Designing a minibinder against Geobacter phage protein D

Target, phage protein D from Geobacter (possibly a single domain of it): MADETISLDYYAPRFRVEIDGETIPQDGIVSVEVDETLDAPAMVSLAFNETLDPRSQTFTWLDNPKLVPGAEVKVFLGYTGRAVPAPKPLFEGRLHTLTPAFQNSGVPSLMVQGYDHSHCLQKVKSHFSRTNARASDAASEIARLNGLDASGVEATATVHPSIRQGEDEVDLEFLRRLARDLGFEVFVRGKALMFRTPTDGETELLTFQWGRTLVSFTPRLSTSAQVSEVRVRGWNPATKERIEGKATAADLKGLAGGVSGAEQAGAGGEPVVRSIEDRPVFSREEADALARAELNRLNDGFITGTGETIGMPELRPGITVAIQGIGTRFSGRYYVKGVRHSLGDSGYRTTFEVRRNALGSL

Starting binder: GGQDEKNAKKAIKELKKILADDKTSTTKQDKQIDDILDKYNITSKESSRIVARGVDKFMKENDPSSIAVHNFVYIINILK

A model of the two together, with the target as the first chain:
Amino acid sequence: MADETISLDYYAPRFRVEIDGETIPQDGIVSVEVDETLDAPAMVSLAFNETLDPRSQTFTWLDNPKLVPGAEVKVFLGYTGRAVPAPKPLFEGRLHTLTPAFQNSGVPSLMVQGYDHSHCLQKVKSHFSRTNARASDAASEIARLNGLDASGVEATATVHPSIRQGEDEVDLEFLRRLARDLGFEVFVRGKALMFRTPTDGETELLTFQWGRTLVSFTPRLSTSAQVSEVRVRGWNPATKERIEGKATAADLKGLAGGVSGAEQAGAGGEPVVRSIEDRPVFSREEADALARAELNRLNDGFITGTGETIGMPELRPGITVAIQGIGTRFSGRYYVKGVRHSLGDSGYRTTFEVRRNALGSL
Amino acid sequence: GGQDEKNAKKAIKELKKILADDKTSTTKQDKQIDDILDKYNITSKESSRIVARGVDKFMKENDPSSIAVHNFVYIINILK
Repeated sequence: MADETISLDYYAPRFRVEIDGETIPQDGIVSVEVDETLDAPAMVSLAFNETLDPRSQTFTWLDNPKLVPGAEVKVFLGYTGRAVPAPKPLFEGRLHTLTPAFQNSGVPSLMVQGYDHSHCLQKVKSHFSRTNARASDAASEIARLNGLDASGVEATATVHPSIRQGEDEVDLEFLRRLARDLGFEVFVRGKALMFRTPTDGETELLTFQWGRTLVSFTPRLSTSAQVSEVRVRGWNPATKERIEGKATAADLKGLAGGVSGAEQAGAGGEPVVRSIEDRPVFSREEADALARAELNRLNDGFITGTGETIGMPELRPGITVAIQGIGTRFSGRYYVKGVRHSLGDSGYRTTFEVRRNALGSL
Repeated sequence: GGQDEKNAKKAIKELKKILADDKTSTTKQDKQIDDILDKYNITSKESSRIVARGVDKFMKENDPSSIAVHNFVYIINILK
């Protein structure tokens, strides 16, 4: 039983906000929120209390020339450890939205919001079209056209006779369509486009234990969308030959230690099959890869969960964590899909969303 | 008793090394913390309070990393 006088107030969170490379005064900031997901551009929200200078008739933050749409923003959160050099930013992007509020009572306020450097991918249509190209070539080109570096683009082996972005398909939709066939994830970290195999793995970065470091966790298991097998029945457009591929539980990647969703779906003796029909493919290896990507995607929905911990900048999407002390069925390794870091009146807290493709314990 | 205090002081000395280490994963550090508390038999309310206050003092005297804060929360919640 910890003494109630022992408080985390002495370990107060530290933050720093840089706008166009300059640290802004922090005494007016009442909250910082960073929302990162693998499904959308990350978002930052900065809340300010306002003060009107009666002589100049200007507000401290609303009339601050640095707080304008298009300004570059970096946010750093943490506890500023004595052994840590200058920390990397938790958020990097541009400001987009200013929302002031003027009330009859209370202090006026300003909410400032921005998105990470992937935001442009939701608006830009690069109209990529190339013959005899790799999916990674498309990702690299789109990165450069959007001012992103391609250092996070994983090279792909298959040379496609044609890769064509749709007329009304924004760059993010296009990259995700390519990634779906590969089993890849797409997001931006800093200014680097990540187009890669998910880093699901057996080595967890962080462990959270219920009753210790895990404030809350709400897992959800569902077999409703699970299948035991994916079959691809394709057609080679050049030779007109049928090509078949498949994937089963043995083809699952990452956190599949224990009974997978695919194994659970097959436990009744008959396969539960998802078919992909009439797909142009040029080899069995390509058909098998497509089946494997689809099976993994379906199995990512077997177990999902949401939780909360103390504020930890190290908890970010794209890592594996262990969650323990929640029974043998749900204890184990989870891949982080989304994280929200919140620093405000109640201190620094981190909430997260995770996925897992198997039952089991560590 | 006096043995509880001696054991608590030994535990604190080893736990400070964990709290100063921001390079080891929390998976490994959780095990190390469990082992230290078991080694010195930190099970009584008296020994638990002495350990909790000792690690709290260390944290207050040092600007902790996020890993150290995680480990501190782990320790405090065991000692409840």

All structures and changes in binding described here were predicted by computation, not observed in an experiment.

Variant 1. R49E/K60M/D63E altered three charged residues of the starting binder. In helix 3, R49 had no lasting contact with the target, while K60 lay against target Y10 and Y11. In the following loop, D63 formed a salt bridge with target R14 and a backbone hydrogen bond with target R82. Predicted affinity decreased, and the starting design was kept. The variant could not be placed reliably on the target, so its contacts were unknown. Glutamate keeps the charge of aspartate but reaches farther, which may have disturbed the loop, although either of the other changes could have been responsible.

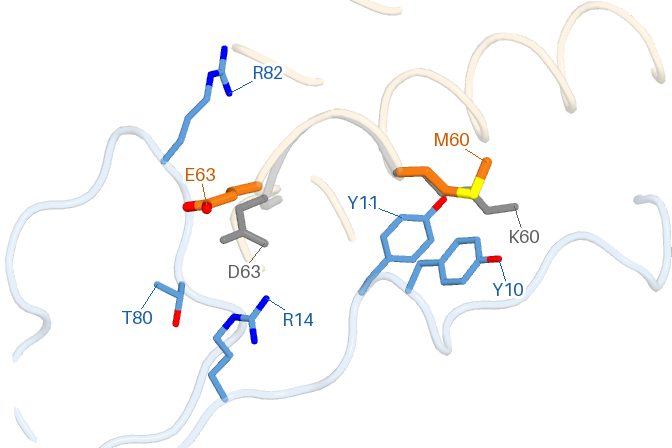
Binder changes D63E and K60M, overlaid on the earlier design's pose near target Y10, Y11, R14 and R82, with old side chains in gray, new ones in orange and target residues in blue. Only one of the repeated predictions is pictured each time, with dashes for its possible hydrogen bonds; only those that persist from model to model count as bonds in the text.

Variant 2. D22I/S66F/L79N was also made from the starting design. Binder loop residue D22 only grazed target V84, and L79 in helix 4 had no consistent partner. Binder S66, in the same helix, sat against target Y79 and P313 and hydrogen-bonded to target E314. The changes were predicted to weaken binding greatly and were dropped. No dependable pose emerged. S66F was the likeliest cause, since it put a large ring in place of a small, well-contacted side chain and removed its hydroxyl, but it was not tested alone.

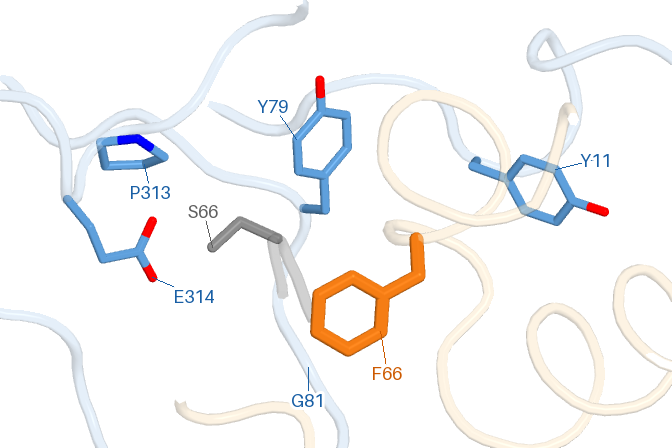
Binder change S66F, overlaid on the earlier design's pose beside target Y79, P313 and E314.

Variant 3. D63W replaced the binder's loop aspartate, the partner of target R14 and R82, with a large aromatic residue. Predicted affinity increased, making this the best design so far. W63 gave up the salt bridge and backbone hydrogen bond and rested against target T80. Elsewhere, binder T26 gained a backbone hydrogen bond with target L205. An exposed salt bridge is often worth little because water competes for both charges, so covering this target loop with a broad indole ring may have been the better trade.

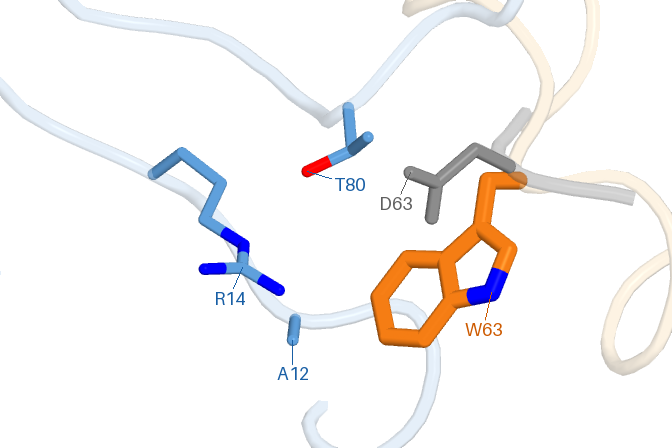
Binder change D63W, shown with target A12, R14 and T80.

Variant 4. T24G/I67Y/V73A was added to the design carrying W63. Binder loop residue T24 had brushed target L205 and L206. In helix 4, I67 had contacted target E314, and V73 had contacted target L8 and I310. Together the changes were predicted to strengthen binding, and all were carried forward. G24 made no stable contact, Y67 reached target L206 and M312 as well as E314, and A73 kept only target L8. Binder S25 and T27 gained hydrogen bonds to target T207, while binder T26 and H70 lost theirs, and T26 also let go of target L205. Binder H70 now touched target I310. The tyrosine probably covered more nonpolar surface, and glycine may have let the loop rearrange, but their contributions could not be separated.

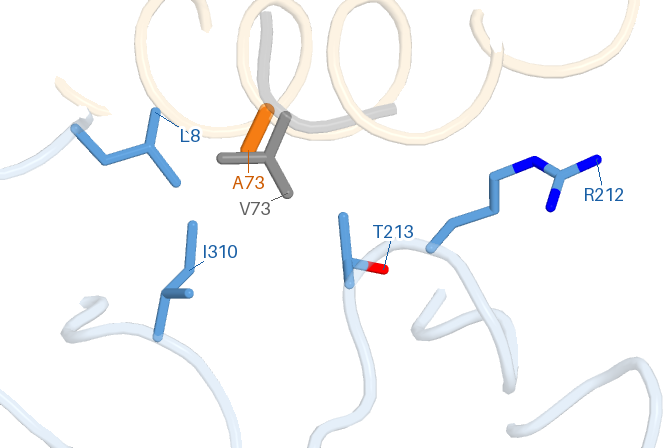
Binder change V73A, shown with target L8, R212, T213 and I310.

Variant 5. P64M changed a binder proline in the loop before helix 4, which had made only marginal contact with target Y79. Predicted affinity decreased, so proline stayed. M64 actually touched more of the target, lying against Y11 and forming a backbone hydrogen bond with T80, so the contacts did not explain the loss. Proline restricts backbone motion, and one possibility is that a looser loop cost more than the new contacts repaid.

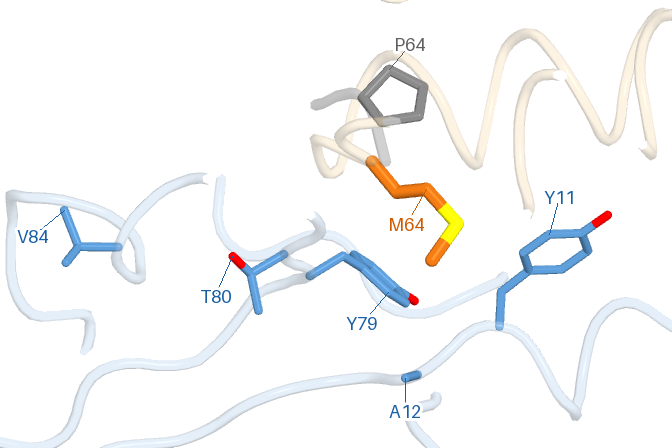
Binder change P64M, shown with target Y11, Y79 and T80.

Variant 6. Q3E/D30M involved the binder's first two helices. Q3 had no regular contact with the target, and D30 only skimmed target T207 and Q209. The pair increased predicted affinity and became the best design so far. E3 remained unengaged, whereas M30 settled against target T207. The nearby binder loop also adjusted, with S25 and T26 gaining hydrogen bonds to the backbone of target L205 as S25 and T27 lost backbone bonds to target T207. Binder Y67 lost its contact with target L206. Methionine plausibly suited this strand because it can cover a threonine's methyl group without burying a charge, though a contribution from Q3E could not be excluded.

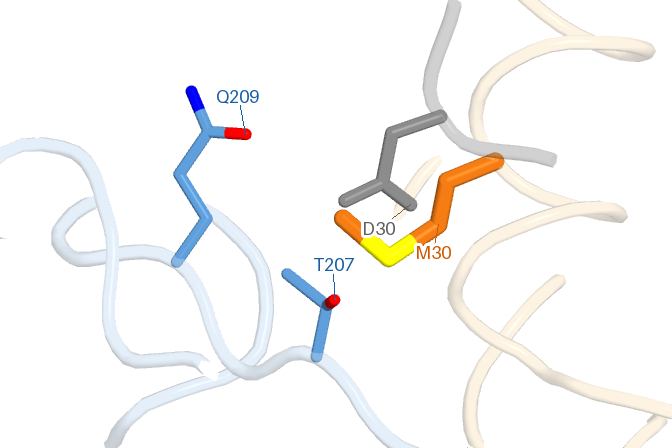
Binder change D30M, shown with target T207 and Q209.

Variant 7. S25T added a methyl group to a binder loop serine that touched target L205 and hydrogen-bonded to its backbone. This was predicted to weaken binding, and the variant was set aside. T25 still touched L205 but lacked the hydrogen bond. Binder T27 also lost hydrogen bonds to the backbone of target L205 and T207. New contacts from binder T27 to target E204 and from binder W63 to target R14 apparently did not compensate. In this setting, the branched side chain may have spoiled the loop's alignment with the target strand.

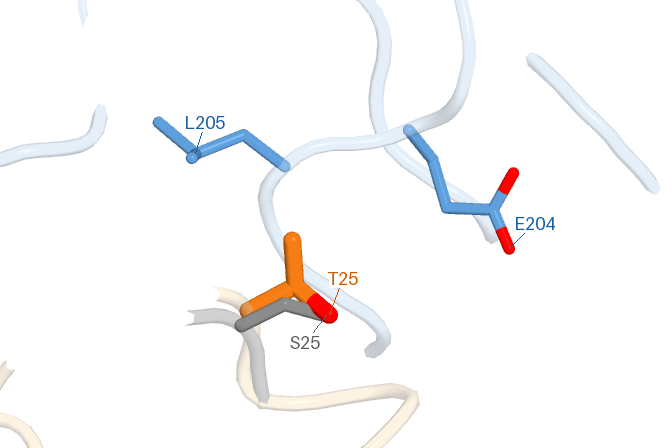
Binder change S25T, shown with target E204 and L205.

Variant 8. A52K put a long, positively charged side chain into binder helix 3, where alanine had lightly touched target A2 and I6. The result was a decrease in predicted affinity, and alanine was retained. K52 made only glancing contact with target I6 and formed no salt bridge. The contacts offered little explanation, although an unpaired charge near a nonpolar side chain may have been unfavorable.

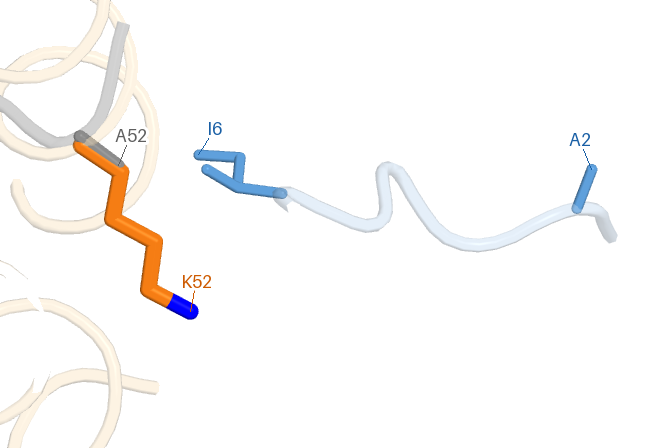
Binder change A52K, shown with target A2 and I6.

Variant 9. D56W/F72I/L79W altered the binder surface facing the target's N-terminal segment. D56 in helix 3 had lain against target I6 and hydrogen-bonded to target Y11. In helix 4, F72 had contacted target L8 and Y10, and L79 had just reached target A2. Predicted affinity decreased, and none of the changes was kept. W56 touched target E4, I6 and Y10 but lost the hydrogen bonds to Y11. I72 scarcely reached target Y11 and W79 found no partner, although binder I76 gained contact with target I6. The new packing probably failed to make up for the lost hydrogen bonds and the missing ring at position 72.

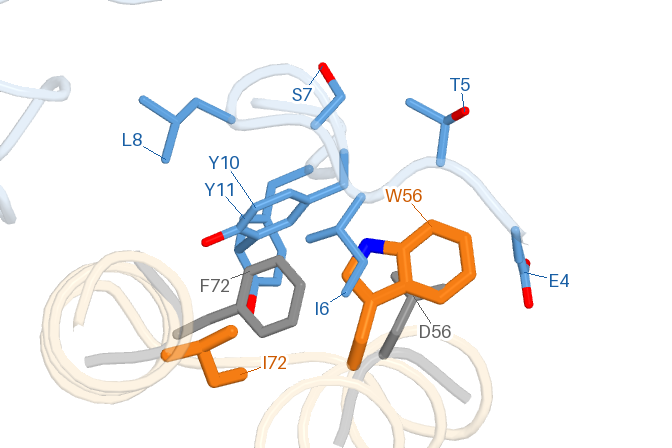
Binder changes D56W and F72I, shown with target E4, I6, L8, Y10 and Y11.

Variant 10. T26I/D56L/H70F made three polar binder residues hydrophobic. Loop residue T26 had touched target L206 and hydrogen-bonded to the backbone of target L205 and T207. D56 had contacted target I6 and Y11, and H70 in helix 4 had rested on target F208 and M312. A large decrease in predicted affinity followed, leaving the best design so far unchanged. The pose was too uncertain to assign contacts. None of the new side chains could form conventional hydrogen bonds, so the loss of polar anchors at target T207 and Y11 was a plausible cause.

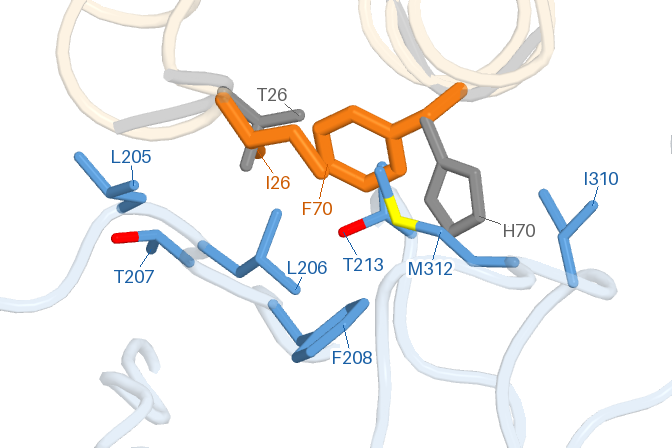
Binder changes H70F and T26I, overlaid on the earlier design's pose near target L205, L206, T207, F208 and M312.

Variant 11. G2S changed a glycine at the start of binder helix 1 that had no persistent contact with the target. It was predicted to weaken binding and was not kept. S2 likewise had no partner. Farther away, binder S25 and T27 lost hydrogen bonds to the backbone of target L205 and T207, respectively, while binder I76 gained contact with target I6. The lost bonds may have mattered, but nothing at position 2 explained why they disappeared.

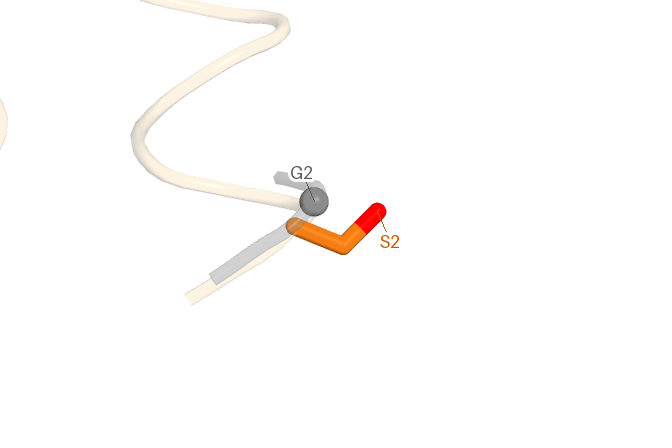
Binder change G2S, with no target residue near enough to be drawn.

Variant 12. A73L/I76L/K80V modified the binder's C-terminal end. In helix 4, A73 had made faint contact with target R212 and I310, and I76 had leaned on target L8. The terminal K80 had grazed target M1 and A2. Predicted affinity decreased sharply, and the variant was discarded. L73 met target I310, but L76 left target L8 and only brushed I6, while V80 hardly reached target M1. Binder D56 and Y67 gained contacts with target Y10 and L206, respectively, yet binder S25 and T27 lost hydrogen bonds to the target strand at L205 and T207. The leucines may have changed how helix 4 sat and so displaced the loop, though no single change could be blamed.

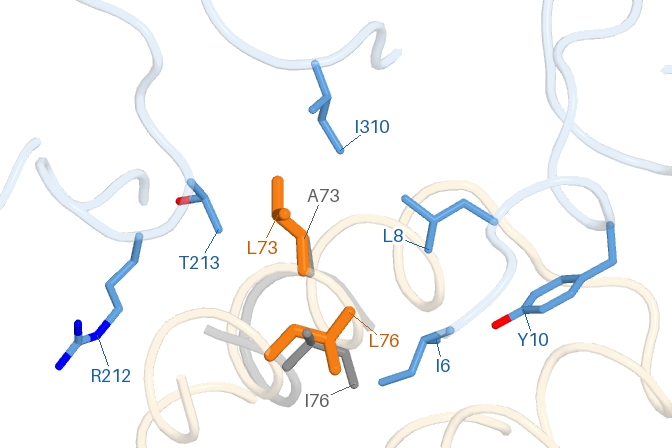
Binder changes A73L and I76L, shown with target I6, L8, R212 and I310.

Variant 13. T26Y/I78E changed two separate parts of the binder. T26 had touched target L206 and hydrogen-bonded to the target backbone on either side of it, while I78 in helix 4 had lain along target R212. These changes were predicted to weaken binding substantially and were not carried forward. No trustworthy pose was obtained, so there was no evidence that E78 paired with the arginine. Tyrosine may have been too bulky for a loop so close to the strand, and glutamate may have sacrificed useful nonpolar contact.

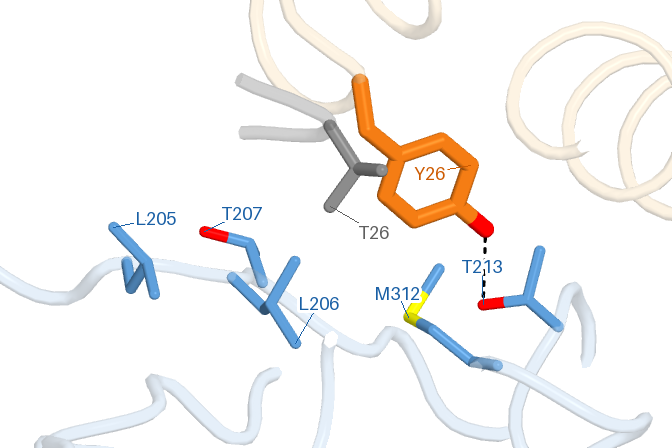
Binder change T26Y, shown with target L205, L206 and T207.

Variant 14. W63F/Y67E/A73T revisited three binder positions changed earlier. W63 had covered target G81 and R82, Y67 had contacted target M312 and E314, and A73 had just touched target R212 and I310. Predicted affinity decreased greatly, so the best design so far stood. F63 retained only target G81, E67 sat near the negative charge of target E314, and T73 met target I310. Binder S25 and T26 also lost their hydrogen bonds to target L205. Repulsion between the glutamates, together with reduced aromatic packing, was the most plausible explanation, and the effect of T73 could not be judged separately.

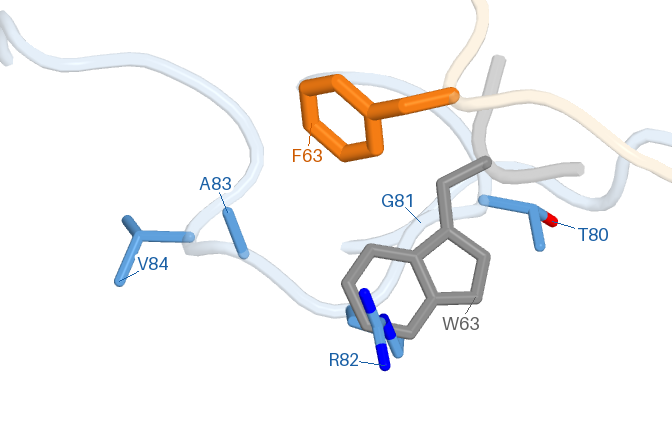
Binder change W63F, shown with target T80, G81 and R82.

Variant 15. M30Q/R49A/W63Y changed binder helix 2, helix 3 and the loop after it. M30 had rested on target T207, R49 had by this stage formed a salt bridge with target D3, and W63 had lain over target G81 and R82. The combination was predicted to weaken binding markedly and was rejected. Its position on the target could not be resolved with confidence. Each change may have removed something useful: a nonpolar contact at 30, a charge pair at 49 and some ring surface at 63.

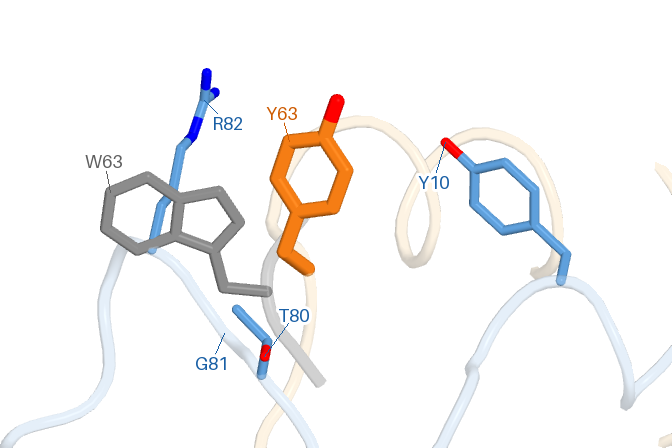
Binder change W63Y, shown with target Y10, T80, G81 and R82.

Variant 16. S25T/N71L/A73T combined a binder loop change with two in helix 4. S25 had touched target L205 and hydrogen-bonded to its backbone, N71 had no stable partner, and A73 had only skimmed target R212 and I310. Predicted affinity increased, and all three changes were kept. The binder shifted on the target. T25 now formed backbone hydrogen bonds with target L205 and T207 and touched L206, largely taking over from binder T26. Binder T27 exchanged its bond to target L205 for bonds to target E204 and T207. T73 nestled among target L8, Y10, T213 and I310, while L71 made no lasting contact. S25T alone had decreased predicted affinity, and A73T had been part of an unfavorable combination, so their value seemed to depend on context. The shifted pose may have let the loop and helix fit at the same time, and an indirect role for L71 remained possible.

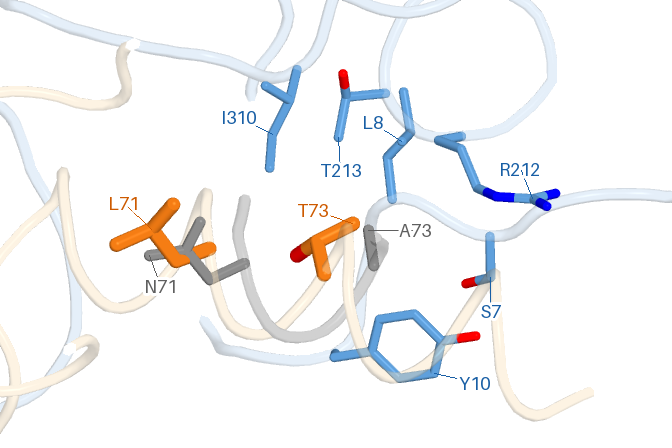
Binder changes A73T and N71L, shown with target L8, Y10, T213 and I310.

Variant 16 was the best design overall. It carried Q3E/T24G/S25T/D30M/D63W/I67Y/N71L/V73T, and its predicted affinity was far higher than that of the starting binder, with a confidently modelled interface.

Final binder: GGEDEKNAKKAIKELKKILADDKGTTTKQMKQIDDILDKYNITSKESSRIVARGVDKFMKENWPSSYAVHLFTYIINILK

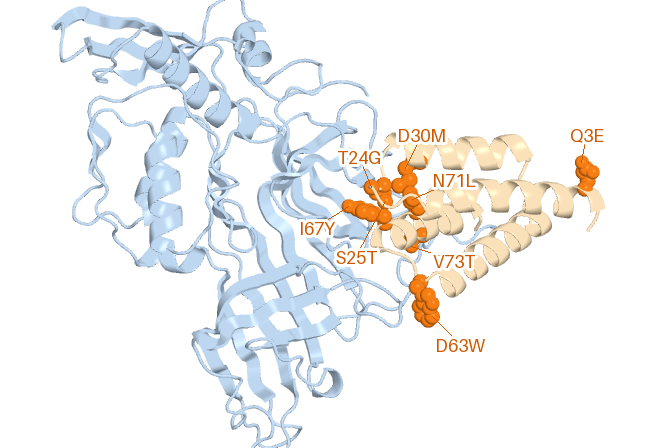
The whole final complex, with the target in pale blue, the binder in pale orange and side chains that differ from the start as orange spheres.

The predictions favored a binder whose helix 4 carried much of the interface. A small hydroxyl-bearing residue at binder position 66 hydrogen-bonded to target E314, tyrosine at 67 covered target L206 and M312, and histidine at 70 combined packing around target F208 with a hydrogen bond to target T207. Binder V69, F72 and I76 supplied nonpolar surface for the target's Y10 and Y11 region, and a compact threonine fitted at 73 in the final pose. Binder Y74, N77 and I78 gathered around target R212.

Beyond that helix, the predictions favored small residues at binder positions 24 to 27, with threonines at 25 and 27 hydrogen-bonding along target E204 to T207 and methionine at 30 against T207. They also favored keeping binder D56 bonded to target Y11, with M59 and K60 alongside, and proline at 64. Tryptophan at 63, against the target loop from T80 to R82, was the only change shown to increase predicted affinity by itself.

Predicted binding was weaker with lysine at binder position 52, serine at 2, or threonine at 25 without its accompanying changes. It also suffered in variants with bulky residues at 26 or 66, a negative charge at 67 or 78, hydrophobic replacements at 56 or 70, leucines at 73 and 76, or smaller rings at 63. Those changes were tried only in combinations, so the case for avoiding each one was less certain.